# Reading a Nanobody Interface on a DUF2442 Protein

The binder covers a mixed surface on its target, a bacterial DUF2442 domain-containing protein: greasy helical faces edged with glutamates, a short strand and neighbouring loops.

Target sequence: MKWQEWTSAADNASLWQGREEKGLLKAEHLSDYVLRLWFQDGLDVSLYELDFYPLVVEENPGGVFAPLKDKERFQQVRGEYALIWPNPETGAYDEHAIDIAPECVRFFCERYGNPLKVAEKRMAPS

Starting nanobody: QVQLQESGGGLVMTGGSLRLSCAVSGRFFFLYIIAWFRQAPGKEREFVSGMRVASGRTYSADSVKDRFTISRDKTKNTVYLQMNSLKPEDTAVYYCAAGFASSRRRATSPSEVDYWGQGTQVTVSS

The predicted pose of the binder on its target:
Amino acid sequence: MKWQEWTSAADNASLWQGREEKGLLKAEHLSDYVLRLWFQDGLDVSLYELDFYPLVVEENPGGVFAPLKDKERFQQVRGEYALIWPNPETGAYDEHAIDIAPECVRFFCERYGNPLKVAEKRMAPS
Amino acid sequence: QVQLQESGGGLVMTGGSLRLSCAVSGRFFFLYIIAWFRQAPGKEREFVSGMRVASGRTYSADSVKDRFTISRDKTKNTVYLQMNSLKPEDTAVYYCAAGFASSRRRATSPSEVDYWGQGTQVTVSS
Repeated sequence: MKWQEWTSAADNASLWQGREEKGLLKAEHLSDYVLRLWFQDGLDVSLYELDFYPLVVEENPGGVFAPLKDKERFQQVRGEYALIWPNPETGAYDEHAIDIAPECVRFFCERYGNPLKVAEKRMAPS
Repeated sequence: QVQLQESGGGLVMTGGSLRLSCAVSGRFFFLYIIAWFRQAPGKEREFVSGMRVASGRTYSADSVKDRFTISRDKTKNTVYLQMNSLKPEDTAVYYCAAGFASSRRRATSPSEVDYWGQGTQVTVSS
């Protein structure tokens, strides 16, 4: 895994400066285009399940998600502040990786997602 | 896909005000950066002001940040550019632009724009 090509401590600090406070903590692929997503909300963690089929396959803004119509590529998703997939040409999480900004992921979860129980103050595993 | 329709351009005297509107069609309005660019005759398109719709975060070029304000209507997919204290050098065709809100984009250059409107003329007379 070459997450560090994109997410080294220095690169992460530079890349993520000025981003929204609703930080994505983790993404887990469940099946097809469905992800489970954890967000940091102050002291609490918010959890959603969301089907990305409408965004990835149907809307596909500017064609940017075309490689992710391949479900094997889609499941390579990672969530560390942003939702990110490998660069389709290199296979690395580099500067041309496919991503969705964290505020958009959160908004999409709030509007179309299925919120899950958050009964305890816990961080998602890291 | 996304369609952008500008309105509100026209002739105005120096020191006057105009409000431009950009109606945005399509699903997932909140997944876009909506930006205004302008192009004076013989010049390149230049960034004016932009908004990350999901967060409401805005950016403006230094030359206009004290005079122009970008905003959005909360009940419909419409973005506004309020232009105050207009000067002759603000004369240009103003374009609404949309770019998918990846974590690295700000839509401050034409290369980060996926969709363009047709433009609306703003003319500031002395």

All structures and outcomes here are computed, and none has been tested experimentally. Numbering runs sequentially along each chain rather than following an antibody scheme. Substitutions are always in the binder, and each design is built on and compared with the incumbent, the best design so far.

## Design 1

Q: In CDR1, Y32 hydrogen-bonds to target E59 and rests on P61. In CDR3, F100 lies against target P61, F65 and I100. True or false: Y32V/F100L would boost predicted affinity?

A: False; predicted affinity falls sharply, and no reliable pose emerges. Removing both rings around target P61 probably leaves that patch poorly covered, though their separate effects are unknown.

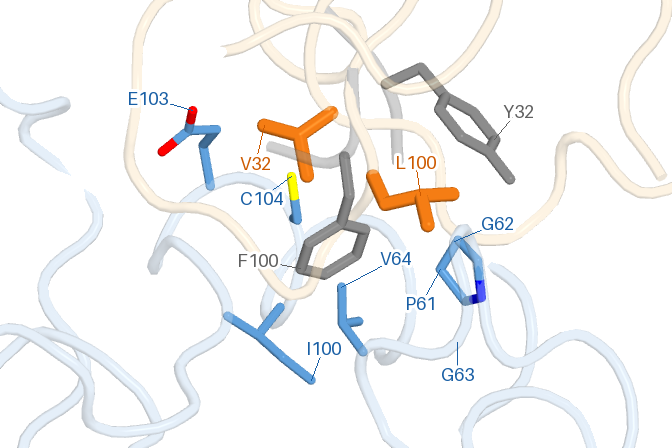
Y32V/F100L overlaid on the earlier pose near target P61, V64 and I100, with old side chains gray, new ones orange and target residues blue. Each close-up shows one of several predicted models, with close polar atoms joined by dashes; the description keeps to bonds found in a majority of the models.

## Design 2

Q: In CDR1, R27 forms a salt bridge with target E58, while F30 contacts target F107, F108 and Y112. What is the expected binding outcome of R27L/F30L?

A: Likely much impaired. The pose moves, L27 finds no lasting partner, and L30 keeps only target F107. Leucine cannot pair with glutamate, so the lost salt bridge may contribute.

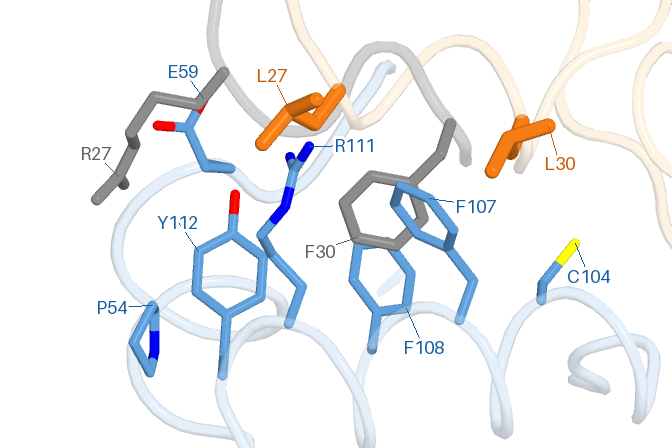
R27L/F30L near target E59, F107, F108 and Y112.

## Design 3

Q: Y32 meets target E59 and P61, R57 in CDR2 grazes target R19, and Y115 in CDR3 hydrogen-bonds to the target's G62 backbone. Could Y32L/R57T/Y115D cost the binder some of its predicted grip?

A: Yes, the modelled grip loosens greatly. None of the new residues holds a steady contact. Losing the ring and hydroxyl of Y32 is a plausible cause, but it is not tested alone.

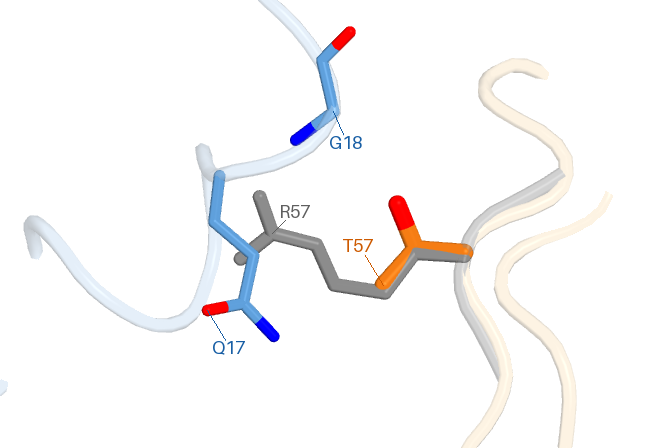
R57T near target Q17 and G18, with the old binder overlaid on the new pose.

## Design 4

Q: L31 in CDR1 sits on target L55 and C104, S55 in CDR2 touches target E103, and S102 in CDR3 brushes target D99 and A101. Does L31H/S55D/S102Y weaken or strengthen predicted binding?

A: It weakens predicted binding severely, leaving no dependable pose. Histidine may be too polar for the greasy patch, and aspartate may repel target E103.

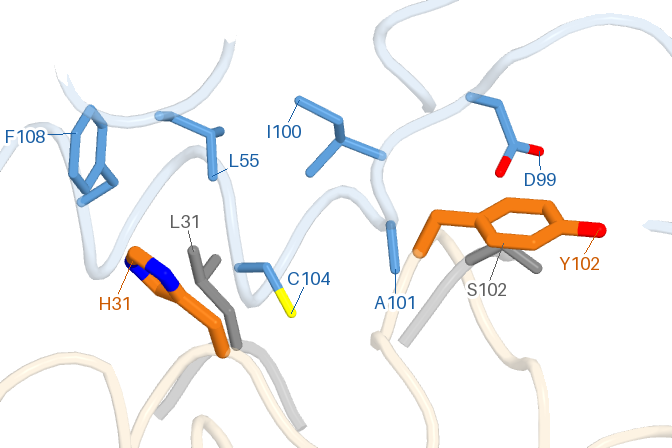
L31H and S102Y overlaid on the earlier pose near target L55, D99 and C104.

## Design 5

Q: In CDR3, the binder's A101 hydrogen-bonds backbone to backbone with the target's A101, and R104 lies on target W6 and E95. Is A101D/R104L predicted to bind worse than the incumbent?

A: Yes, it is modelled as worse. In a shifted pose, D101 touches target C104 without the backbone bond, and L104 only skims target W16. Close backbone pairing may leave little room for aspartate, and leucine gives up a charge suited to this acidic region.

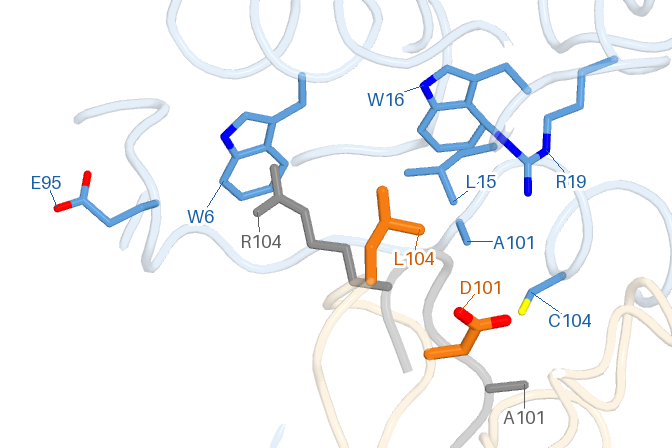
A101D/R104L near target W6, W16, E95, A101 and C104.

## Design 6

Q: L31 contacts target L55 and C104, R52 in CDR2 forms a salt bridge with target E103, and R57 grazes target R19. True or false: L31W/R52K/R57H would raise predicted affinity?

A: False; expected affinity drops steeply, with no trustworthy pose. Tryptophan may crowd the site, and lysine may not reproduce arginine's salt-bridge geometry.

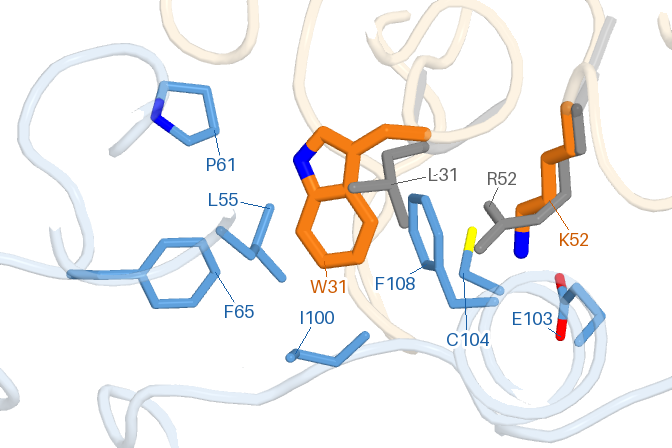
L31W and R52K near target L55, E103, C104 and F108.

## Design 7

Q: F30 lies on target F107, F108 and Y112, R104 meets target W6 and E95, and E112 in CDR3 has no steady partner. What binding outcome is expected for F30P/R104K/E112D?

A: Likely improved, making this the new incumbent. The pose shifts: P30 contacts target W6 and F107, while K104 touches target E95 and forms a salt bridge with D99. D112 stays uninvolved. The binder's F28 reaches target W3, and framework R72 bonds to the target's W16 backbone. Proline may stiffen CDR1 favorably, but no substitution can take sole credit.

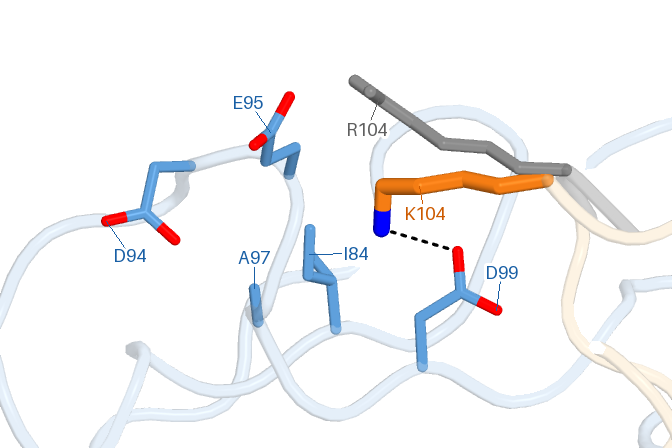
R104K near target D94, E95 and D99, with the old binder overlaid on the new pose.

## Design 8

Q: F100 now rests on target F65, D99 and I100, and Y115 bonds to the target's G62 backbone. Could F100Y/Y115A loosen the predicted grip?

A: No, the modelled grip tightens, and both substitutions join the incumbent. Y100 covers target P61, V64 and F65 and hydrogen-bonds to the D99 backbone, while A115 makes no lasting contact. R27 gains a bond to the target's W3 backbone, and K104 trades its salt bridge for a bond to the target's D94 backbone. Tyrosine plausibly helps by adding a hydroxyl while keeping the ring, although the substitutions are not separated.

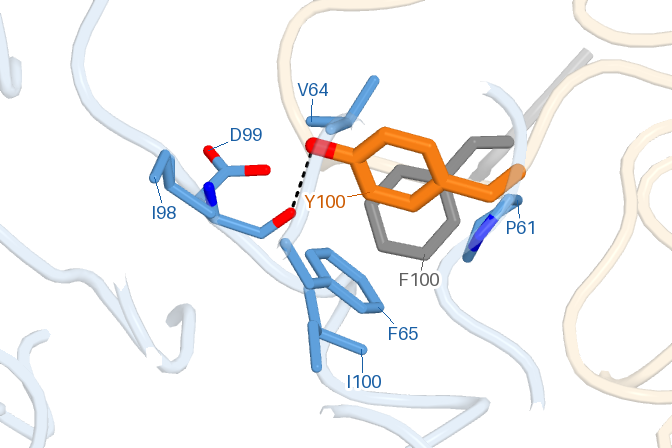
F100Y near target P61, V64, F65 and D99.

## Design 9

Q: The binder's A101 pairs with the target's A101 backbone, and D114 in CDR3 now touches target P61. Does A101V/D114A weaken or strengthen modelled binding?

A: Predicted binding weakens greatly. The pose moves, V101 meets target C104 without the backbone bond, and A114 loses touch. The echo of A101D suggests that side chains larger than alanine disrupt this pairing.

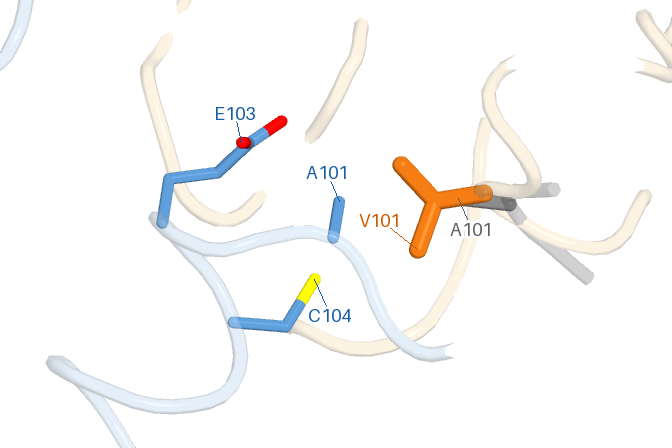
A101V near target A101, E103 and C104, with the old binder overlaid on the new pose.

## Design 10

Q: A54 in CDR2 sits against target E103 and C104, Y100 spans target P61, V64, F65 and D99, and D114 touches target P61. Is A54F/Y100A/D114W expected to bind worse than the incumbent?

A: Yes, far worse in the prediction, with no credible pose. Alanine probably leaves a gap where tyrosine sat, while the new rings may crowd their sites.

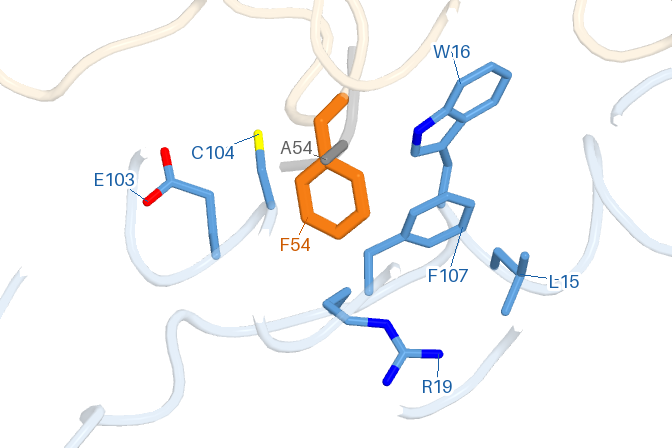
A54F near target R19, E103, C104 and F107.

## Design 11

Q: P30 now contacts target W6, F107 and F108, A54 meets target E103 and C104, and Y100 bonds to the target's D99 backbone. True or false: P30F/A54V/Y100F would boost computed affinity?

A: False; computed affinity falls a long way. F30 keeps the same partners, and V54 touches target E103 and F107. F100 still packs but lacks the hydrogen bond, and R27 and K104 lose their bonds to the target backbone. These polar losses may matter more than the retained packing.

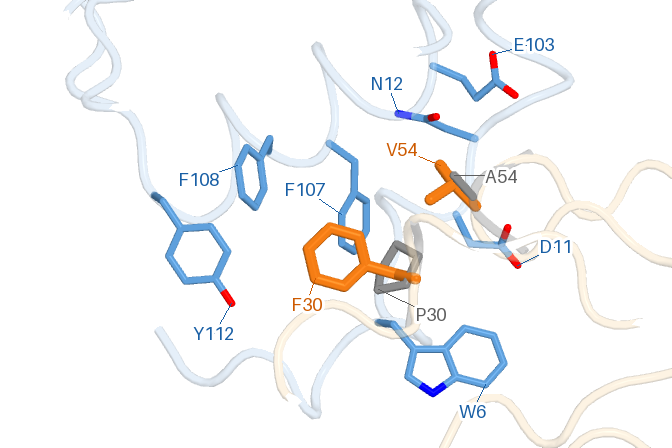
P30F and A54V near target W6, E103, F107 and F108, with the old binder overlaid on the new pose.

## Design 12

Q: P30 rests on target W6, F107 and F108, and K104 bonds to the target's D94 backbone. What is the expected binding outcome of P30I/K104R?

A: Likely much impaired. I30 exchanges target W6 for N12, and R104 bonds to the target's E95 backbone and pairs with D99. The pose shifts, however, and R27 loses its bonds to target W3 and E58. Proline may be holding CDR1 in a shape that isoleucine cannot maintain.

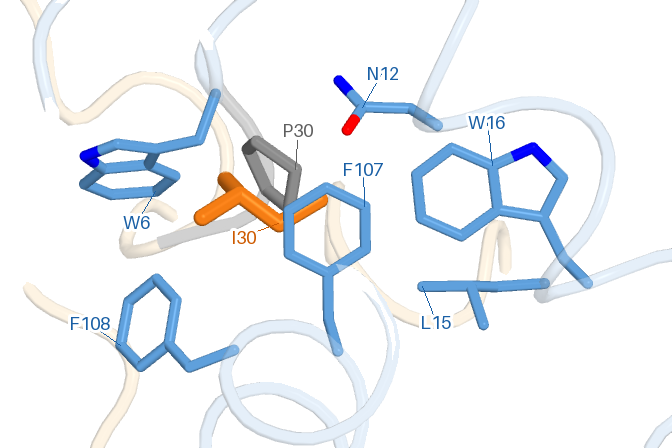
P30I near target W6, N12, F107 and F108.

## Design 13

Q: L31 now lies on target L55, P61 and F108, and S102 touches target D99. Could L31W/S102R cost the binder some predicted grip?

A: Yes, the modelled grip loosens. W31 contacts target P61, F65, C104 and F108, while R102 pairs with target D99 and bonds to the A97 backbone. But R27 loses target E58, P30 loses F108, and Y100 loses F65. The larger side chains seem to gain contacts at their neighbours' expense.

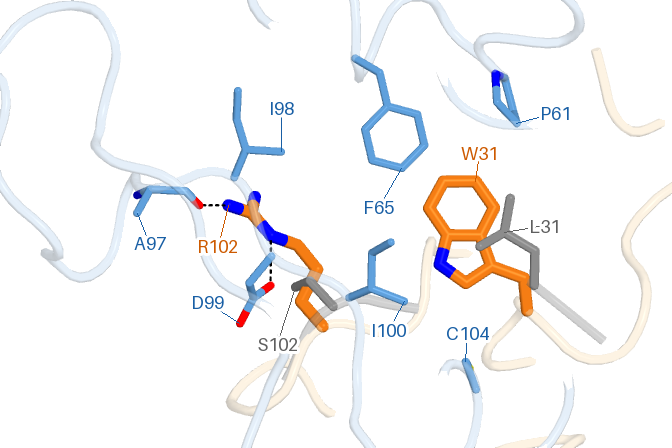
L31W/S102R near target P61, F65, A97 and D99.

## Design 14

Q: P30 contacts target W6, F107 and F108, R52 pairs with target E103, and A54 sits on target E103 and C104. Does P30F/R52S/A54V weaken or strengthen expected binding?

A: It weakens predicted binding. F30 spreads over target L15, F107, F108 and Y112, and V54 adds a backbone bond with target R19. S52 hardly reaches target E103, and Y100 loses its hydrogen bond. The missing salt bridge may contribute, but the contacts do not explain why this drop is milder than in design 11.

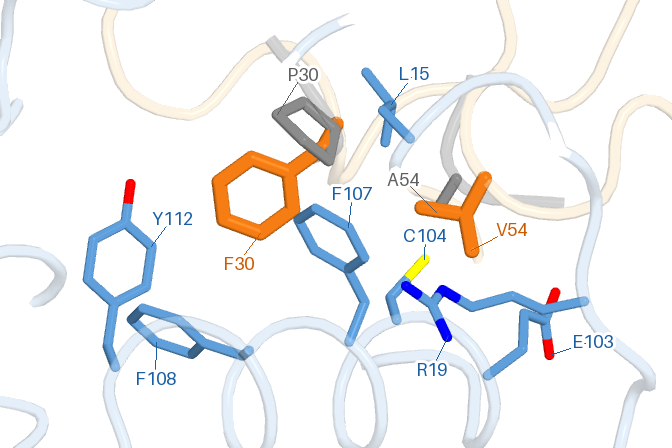
P30F and A54V near target R19, E103, F107 and Y112.

## Design 15

Q: R27 engages target W3, E5 and E58, F29 in CDR1 has no steady partner, and S55 touches target E103. Is R27K/F29W/S55F predicted to bind worse than the incumbent?

A: Yes, its computed binding is far worse, and no convincing pose forms. Lysine may fail to span arginine's partners, or the bulkier rings may disturb the loops.

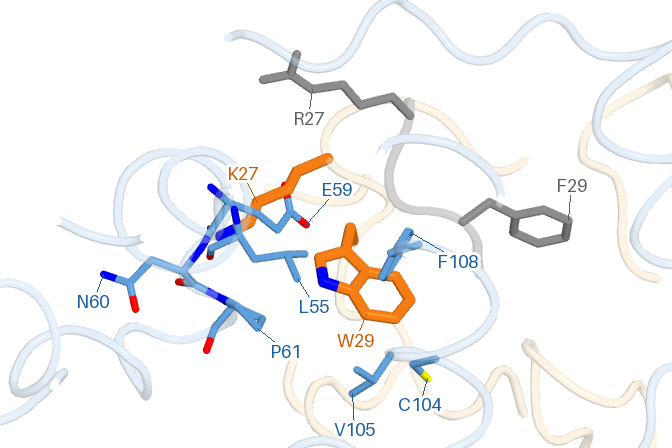
R27K and F29W overlaid on the earlier pose near target L55, E59, P61 and F108.

## What the target wants

The best design overall is design 8, carrying F30P/F100Y/R104K/E112D/Y115A. It is predicted to bind far better than the starting nanobody, with a confidently modelled interface.

Final sequence: QVQLQESGGGLVMTGGSLRLSCAVSGRFFPLYIIAWFRQAPGKEREFVSGMRVASGRTYSADSVKDRFTISRDKTKNTVYLQMNSLKPEDTAVYYCAAGYASSKRRATSPSDVDAWGQGTQVTVSS

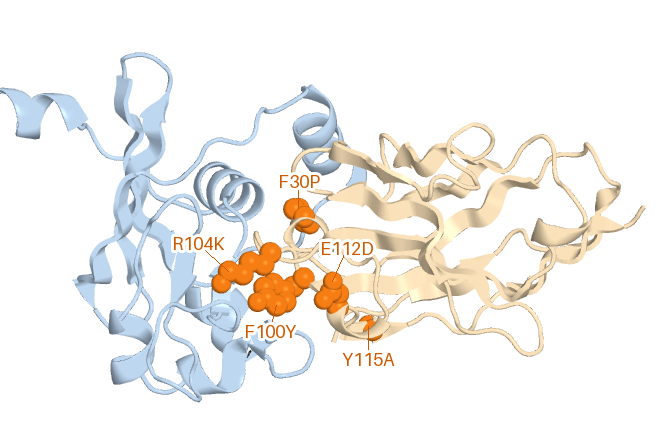
The final complex, with the target pale blue, the binder pale orange and side chains that differ from the start as orange spheres.

Because substitutions come in groups, preferences at single positions remain inferences. In CDR1, the predictions favor a compact proline at 30 against target W6, F107 and F108, with hydrophobic F28 and L31 over target L55 and Y32 beside target E59 and P61. They also favor arginines at 27 and 52, opposite target E58 and E103.

In CDR3, the predictions favor tyrosine at 100, whose ring covers target P61, V64 and F65 while it bonds to the D99 backbone. A small alanine at 101 permits backbone pairing, S103 hydrogen-bonds to target D99, and lysine at 104 reaches the target's D94 backbone. Tyrosine at 115 appears dispensable.

The predictions argue against extra bulk at binder positions 31, 54, 55, 101 and 102, against removing the rings at 32 and 100, and against new contacts that displace established ones.